# Side-chain changes in a minibinder against a DUF1844 protein

The target was a DUF1844 domain-containing protein from Terriglobia: MSENDIPLPPASFEFLVLSFRVQAEMQLGLNPYGNEPAEPNLPFARHSIDMLAMIQEKTKGNLSLEEQRLIENSLTELRFRYMHVFEEQKKKAAEPAPAPTDAPTPADPS

The starting design was a 65-residue minibinder: MSERTRILLLFIHIIYLGVAIGYYEAYKRIEKVEKDPEKLEEVKKKIRWLAKEIKLAKKIIKMLM

The site ran from a proline-rich target loop (Pro7 to Pro10), along a helix (Glu14 to Gln27), to a loop bearing Tyr33 and Glu39 and the nearby helical residue Phe44. Two binder helices faced it. All structures and outcomes here were computed, and no binding was measured.

## Step 1: Glu53 to Leu

Glu53, on the binder's second helix, only grazed target Met26, Gln27, Ala38 and Glu39. With leucine in place, the target was predicted to be engaged worse than by the starting design, which was retained. The variant could not be placed reliably, so its contacts offered no explanation.

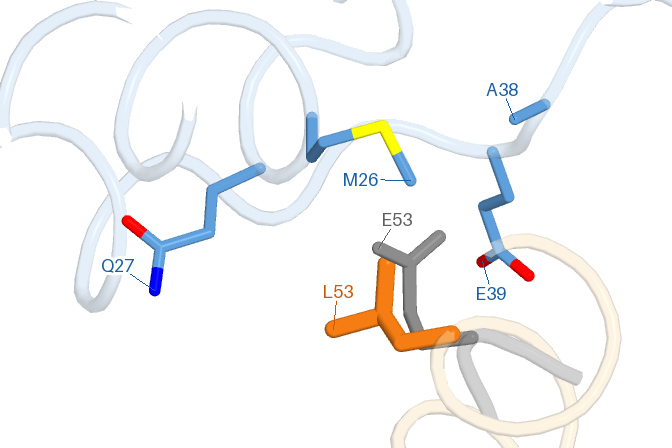
Glu53 to Leu, laid onto the earlier pose, with the old side chain gray, the new one orange, and target Met26, Gln27, Ala38 and Glu39 blue. Only one of the repeated predictions is pictured each time, with dashes for its possible hydrogen bonds; the text counts only contacts that most of the models share.

## Step 2: Leu8 to Met

Leu8, on the binder's first helix, rested against target Pro10 and Phe15. Once it became methionine, the binder was expected to grip more tightly than the starting design, and the mutation was kept. Met8 touched target Glu14 and Phe15, suggesting that a longer, unbranched side chain fitted better along the target helix.

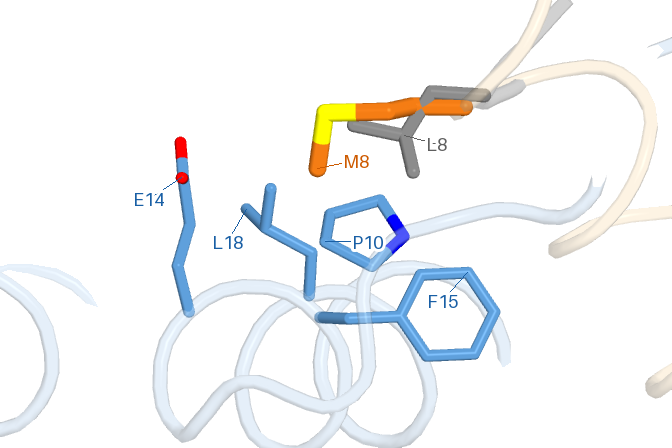
Leu8 to Met, with target Pro10, Glu14, Phe15 and Leu18.

## Step 3: Ile12 to Ala

Ile12, a turn farther along the binder, contacted target Phe15, Leu18, Ser19 and Val22. Per the model, alanine probably enhanced recognition greatly, and this variant became the best design so far.

Ala12 still met Leu18, Ser19 and Val22, while binder Ile7, Met8 and Leu9 gained contacts with target Pro9, Pro10 and Leu18, respectively. The bulky isoleucine may have held the helices apart, whereas a methyl group let neighboring residues settle onto the target.

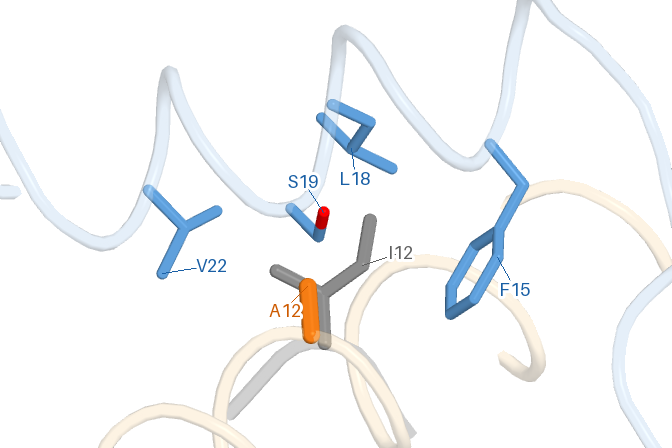
Ile12 to Ala, with target Phe15, Leu18, Ser19 and Val22.

## Step 4: Lys59 to Arg

Lys59, on the binder's second helix, had no lasting contact with the target. The arginine variant was predicted to bind about as well as the best design so far and was not kept. Arg59 found no stable partner either, consistent with a position outside the interface.

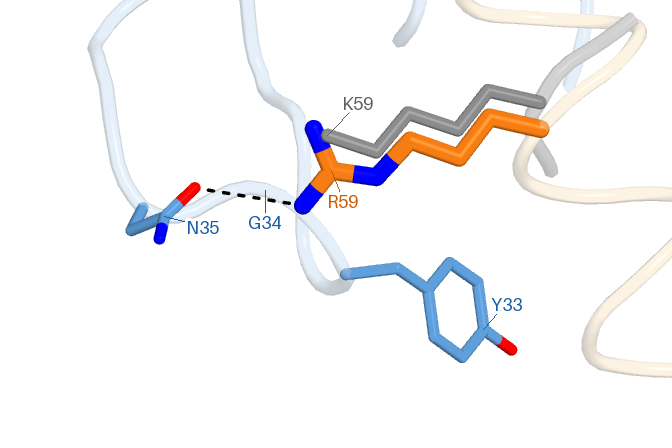
Lys59 to Arg, with target Tyr33, Gly34 and Asn35.

## Step 5: Lys44 to Arg

The binder's Lys44, also on the second helix, lay away from the target. The binder with arginine there matched the best design so far in the prediction, and lysine stayed. Arginine preserved the charge and remained out of reach, which probably explained the tie.

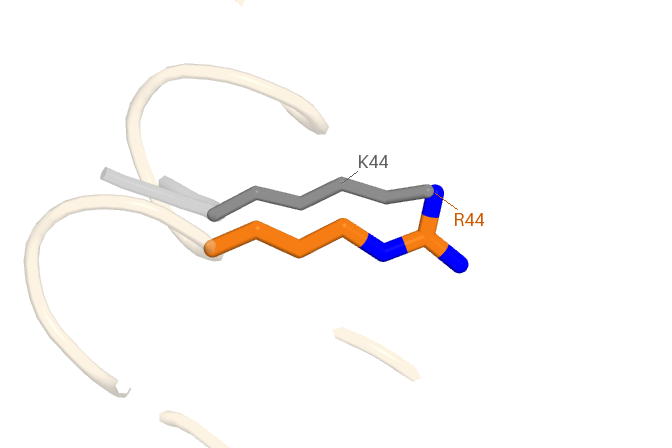
Lys44 to Arg, with no target residue near enough to draw.

## Step 6: Tyr16 to Gly

Tyr16, on the binder's first helix, lay across target Gln23, Met26 and Gln27. With glycine in place, modelled engagement was worse than for the best design so far, so tyrosine remained.

Gly16 merely brushed Gln23. Binder His13 and Glu53 picked up contact with target Met26 but apparently could not replace the ring. Glycine's flexibility may also have destabilized the helix.

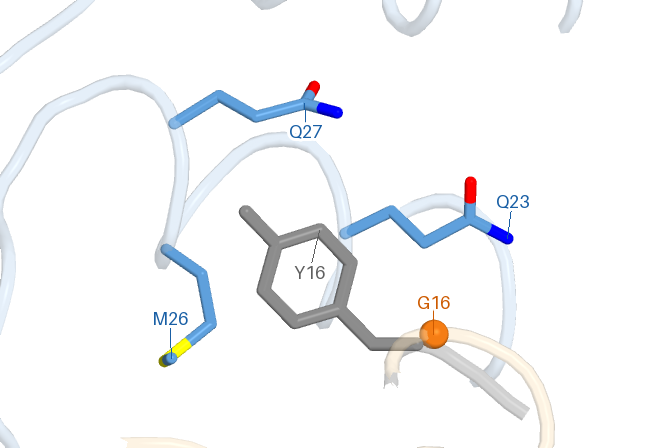
Tyr16 to Gly, with target Gln23, Met26 and Gln27.

## Step 7: Trp49 to Thr

Trp49, on the binder's second helix, nestled among target Gln27, Glu39, Asn41 and Phe44 and hydrogen-bonded to the Glu39 backbone. Once threonine replaced it, the predicted grip was far looser than that of the best design so far, and the mutation was dropped. No dependable pose emerged. Threonine was probably too short to fill the space or reach that backbone.

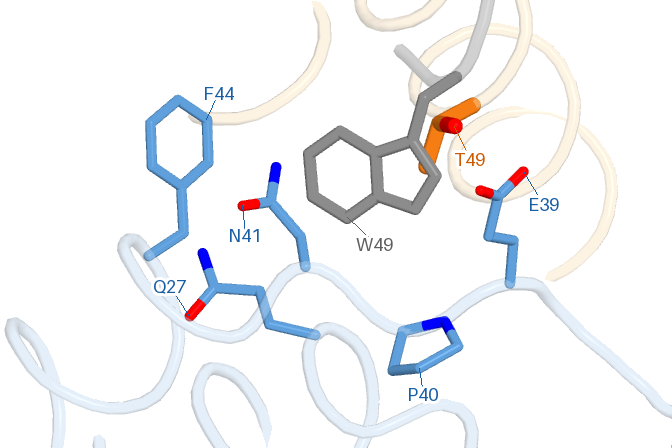
Trp49 to Thr, with target Gln27, Glu39, Pro40, Asn41 and Phe44.

## Step 8: Lys59 to Glu

This mutation reversed the charge of binder Lys59, which had no regular target partner. Per the model, it probably left recognition intact, and the best design so far stood. Glu59 also made no persistent contact, suggesting that charge mattered little here.

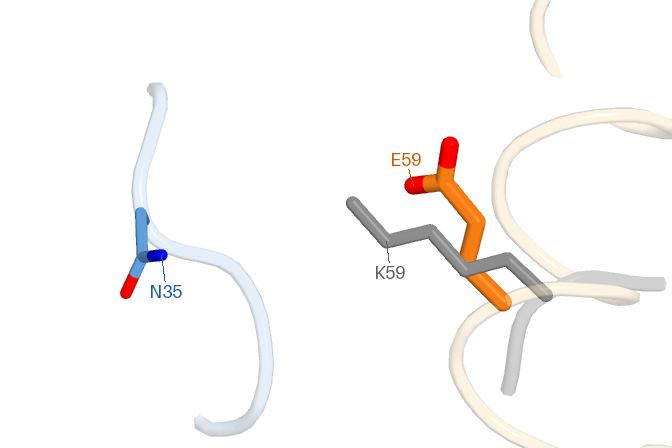
Lys59 to Glu, with target Asn35.

## Step 9: Tyr23 to Trp

Tyr23, on the binder's first helix, leaned on target Phe44. The tryptophan variant and the best design so far were computed to bind about equally, so tyrosine was retained. Trp23 touched the same phenylalanine, and either aromatic side chain seemed sufficient.

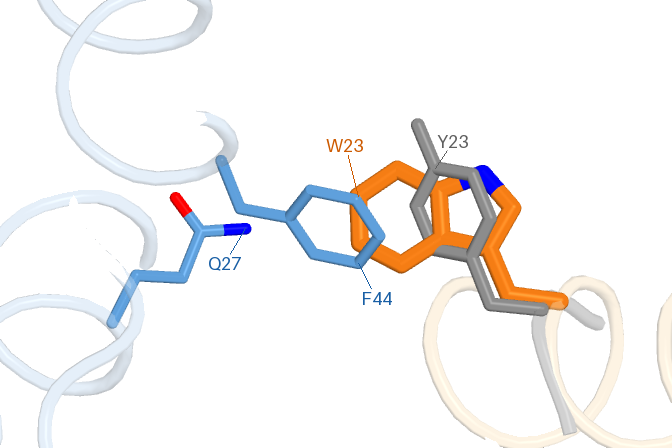
Tyr23 to Trp, with target Gln27 and Phe44.

## Step 10: Ile7 to Arg

Ile7, early in the binder's first helix, touched target Pro7 and Pro9. The binder with arginine was predicted to underperform the best design so far and was set aside. Arg7 reached only Pro7, and binder Ala12 lost contact with target Ser19. A long, charged side chain may have suited the nonpolar proline rings poorly and shifted the helix.

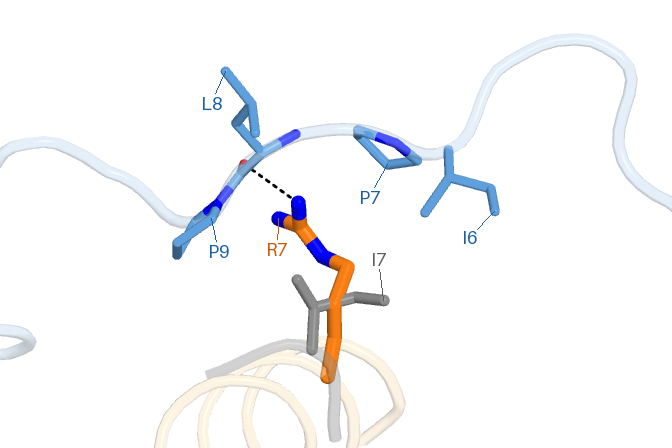
Ile7 to Arg, with target Ile6, Pro7, Leu8 and Pro9.

## Step 11: Ala12 to Glu

Binder Ala12 sat against target Leu18, Ser19 and Val22. With glutamate in place, predicted engagement was far worse than for the best design so far, and alanine stayed.

The model gave no trustworthy arrangement of the complex. Together with the isoleucine comparison, this suggested limited room, with glutamate adding the cost of burying a charge against a largely nonpolar surface.

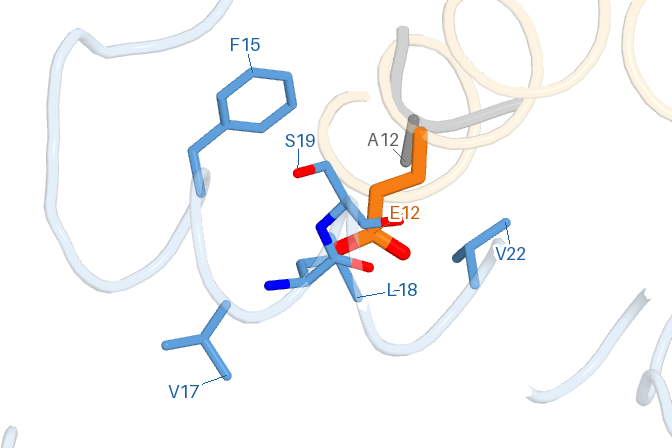
Ala12 to Glu, laid onto the earlier pose, with target Phe15, Val17, Leu18, Ser19 and Val22.

## Step 12: Lys59 to Gln

Glutamine removed the charge of binder Lys59, which lacked a consistent target contact. Once this mutation was made, the expected grip was about as tight as that of the best design so far, and it was not carried forward. The neutral amide likewise held no contact, so there was probably little to gain or lose.

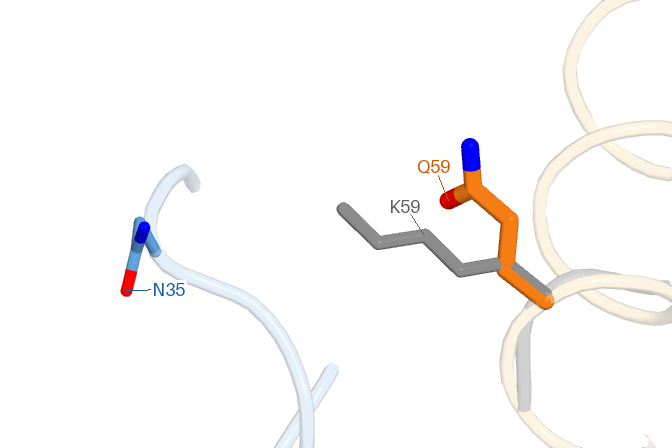
Lys59 to Gln, with target Asn35.

## Step 13: Lys59 to His

Histidine put a ring in place of binder Lys59, still without a firm target partner. Per the model, recognition was probably unchanged from the best design so far, which kept its lysine. His59 stayed unengaged too, suggesting that shape mattered as little as charge.

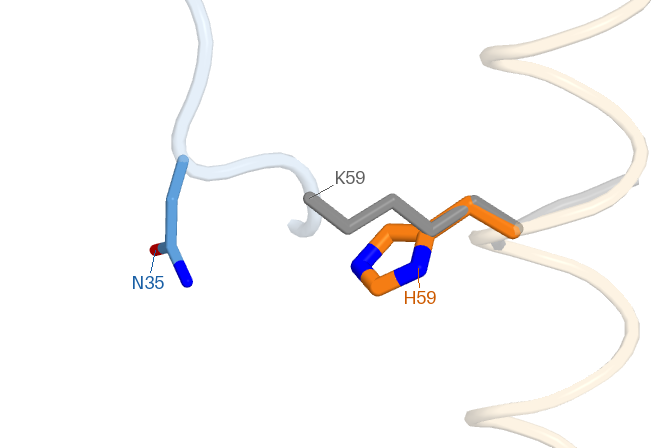
Lys59 to His, with target Asn35.

## Step 14: Trp49 to Met

Methionine replaced the binder tryptophan that contacted target Gln27, Glu39, Asn41 and Phe44. The variant was predicted to bind far worse than the best design so far and was discarded.

As with threonine, the pose was uncertain. Methionine is sizable and nonpolar but lacks tryptophan's flat ring and NH donor, so hydrophobicity alone appeared insufficient. Neither mutation separated the value of the ring from that of its hydrogen bond.

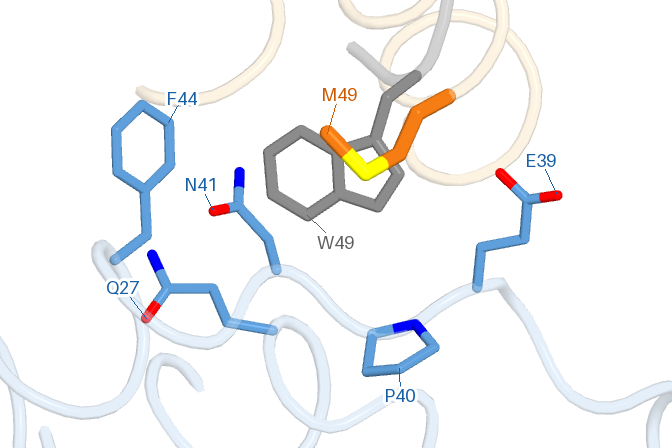
Trp49 to Met, with target Gln27, Glu39, Pro40, Asn41 and Phe44.

## Step 15: Phe11 to Tyr

Phe11, on the binder's first helix, pressed against target Ile6, Leu8, Pro9 and Phe15. The binder with tyrosine matched the best design so far in computed binding and was not adopted.

Tyr11 kept those partners, added target Pro7 and hydrogen-bonded to the Ile6 backbone, while binder Ile7 lost target Pro9. That loss, or the cost of taking the hydroxyl out of water, may have offset the new bond.

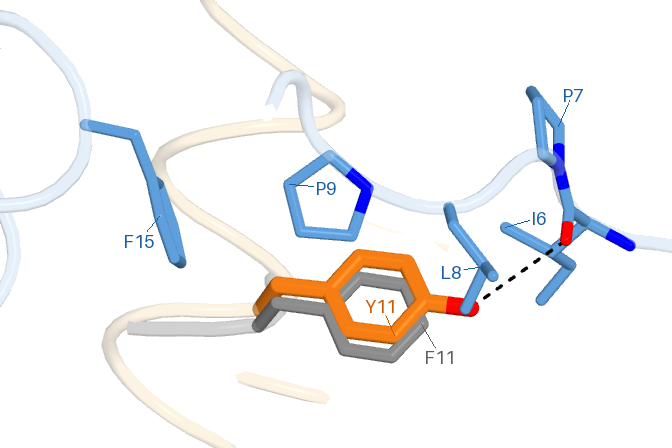
Phe11 to Tyr, with target Ile6, Pro7, Leu8, Pro9 and Phe15.

## Step 16: Lys46 to Thr

Lys46, on the binder's second helix, made no sustained contact with the target. With threonine in place, the target was predicted to be engaged far better than by the best design so far, and the mutation was kept.

Thr46 joined binder Tyr23, Tyr27 and Trp49 around target Phe44, although binder Ile7 lost target Pro7 and Pro9. The short, branched side chain probably helped enclose the phenylalanine in a way that flexible, charged lysine had not.

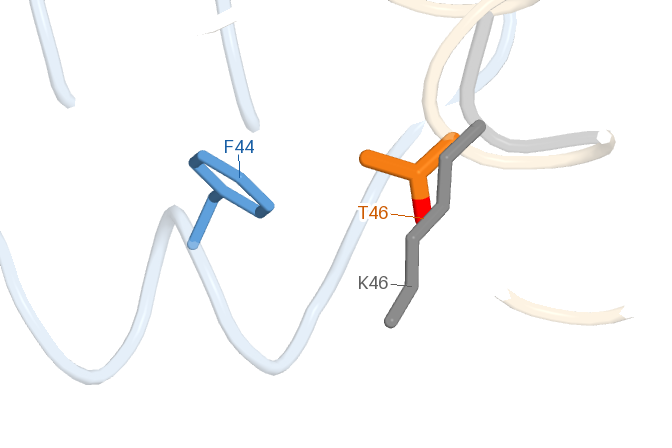
Lys46 to Thr, with target Phe44.

## Leu8 to Met, Ile12 to Ala and Lys46 to Thr together

The best design overall carried these three mutations and was predicted to bind far better than the start, with a confidently modelled interface: MSERTRIMLLFAHIIYLGVAIGYYEAYKRIEKVEKDPEKLEEVKKTIRWLAKEIKLAKKIIKMLM

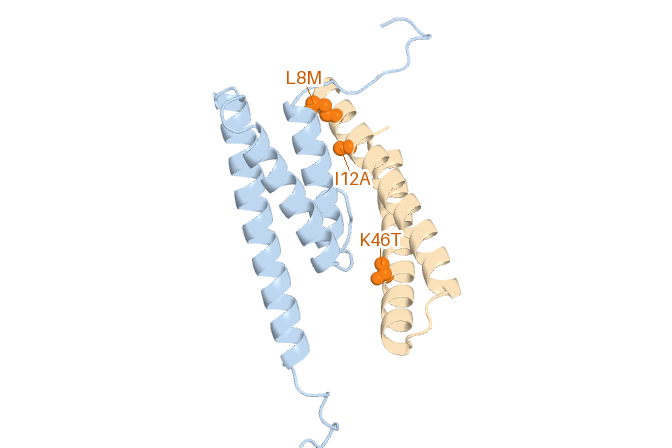
The whole final complex, with the target pale blue, the binder pale orange and the side chains changed from the start as orange spheres.

## What the predictions favored

Around target Phe44, the predictions favored tryptophan at binder position 49, hydrogen-bonded to the target's Glu39 backbone, and compact threonine at 46. Tyrosine and tryptophan served about equally at 23. Along the target helix, they favored small alanine at binder position 12, flanked by flexible, nonpolar methionine at 8 and a tyrosine ring at 16. Facing the proline-rich loop, binder position 11 accepted phenylalanine or tyrosine.

In the final model, binder Leu56, Ile60 and Met63 also covered the patch formed by target Met26 and Tyr33, and binder Arg4 and Lys52 formed salt bridges with target Glu14 and Glu39, respectively. No step tested these positions.

The changes to avoid in the binder, by prediction, were above all a bulky or acidic residue at 12 and loss of tryptophan at 49, followed by glycine at 16, arginine at 7 and leucine at 53. The mutations tried at binder positions 44 and 59 made no appreciable predicted difference.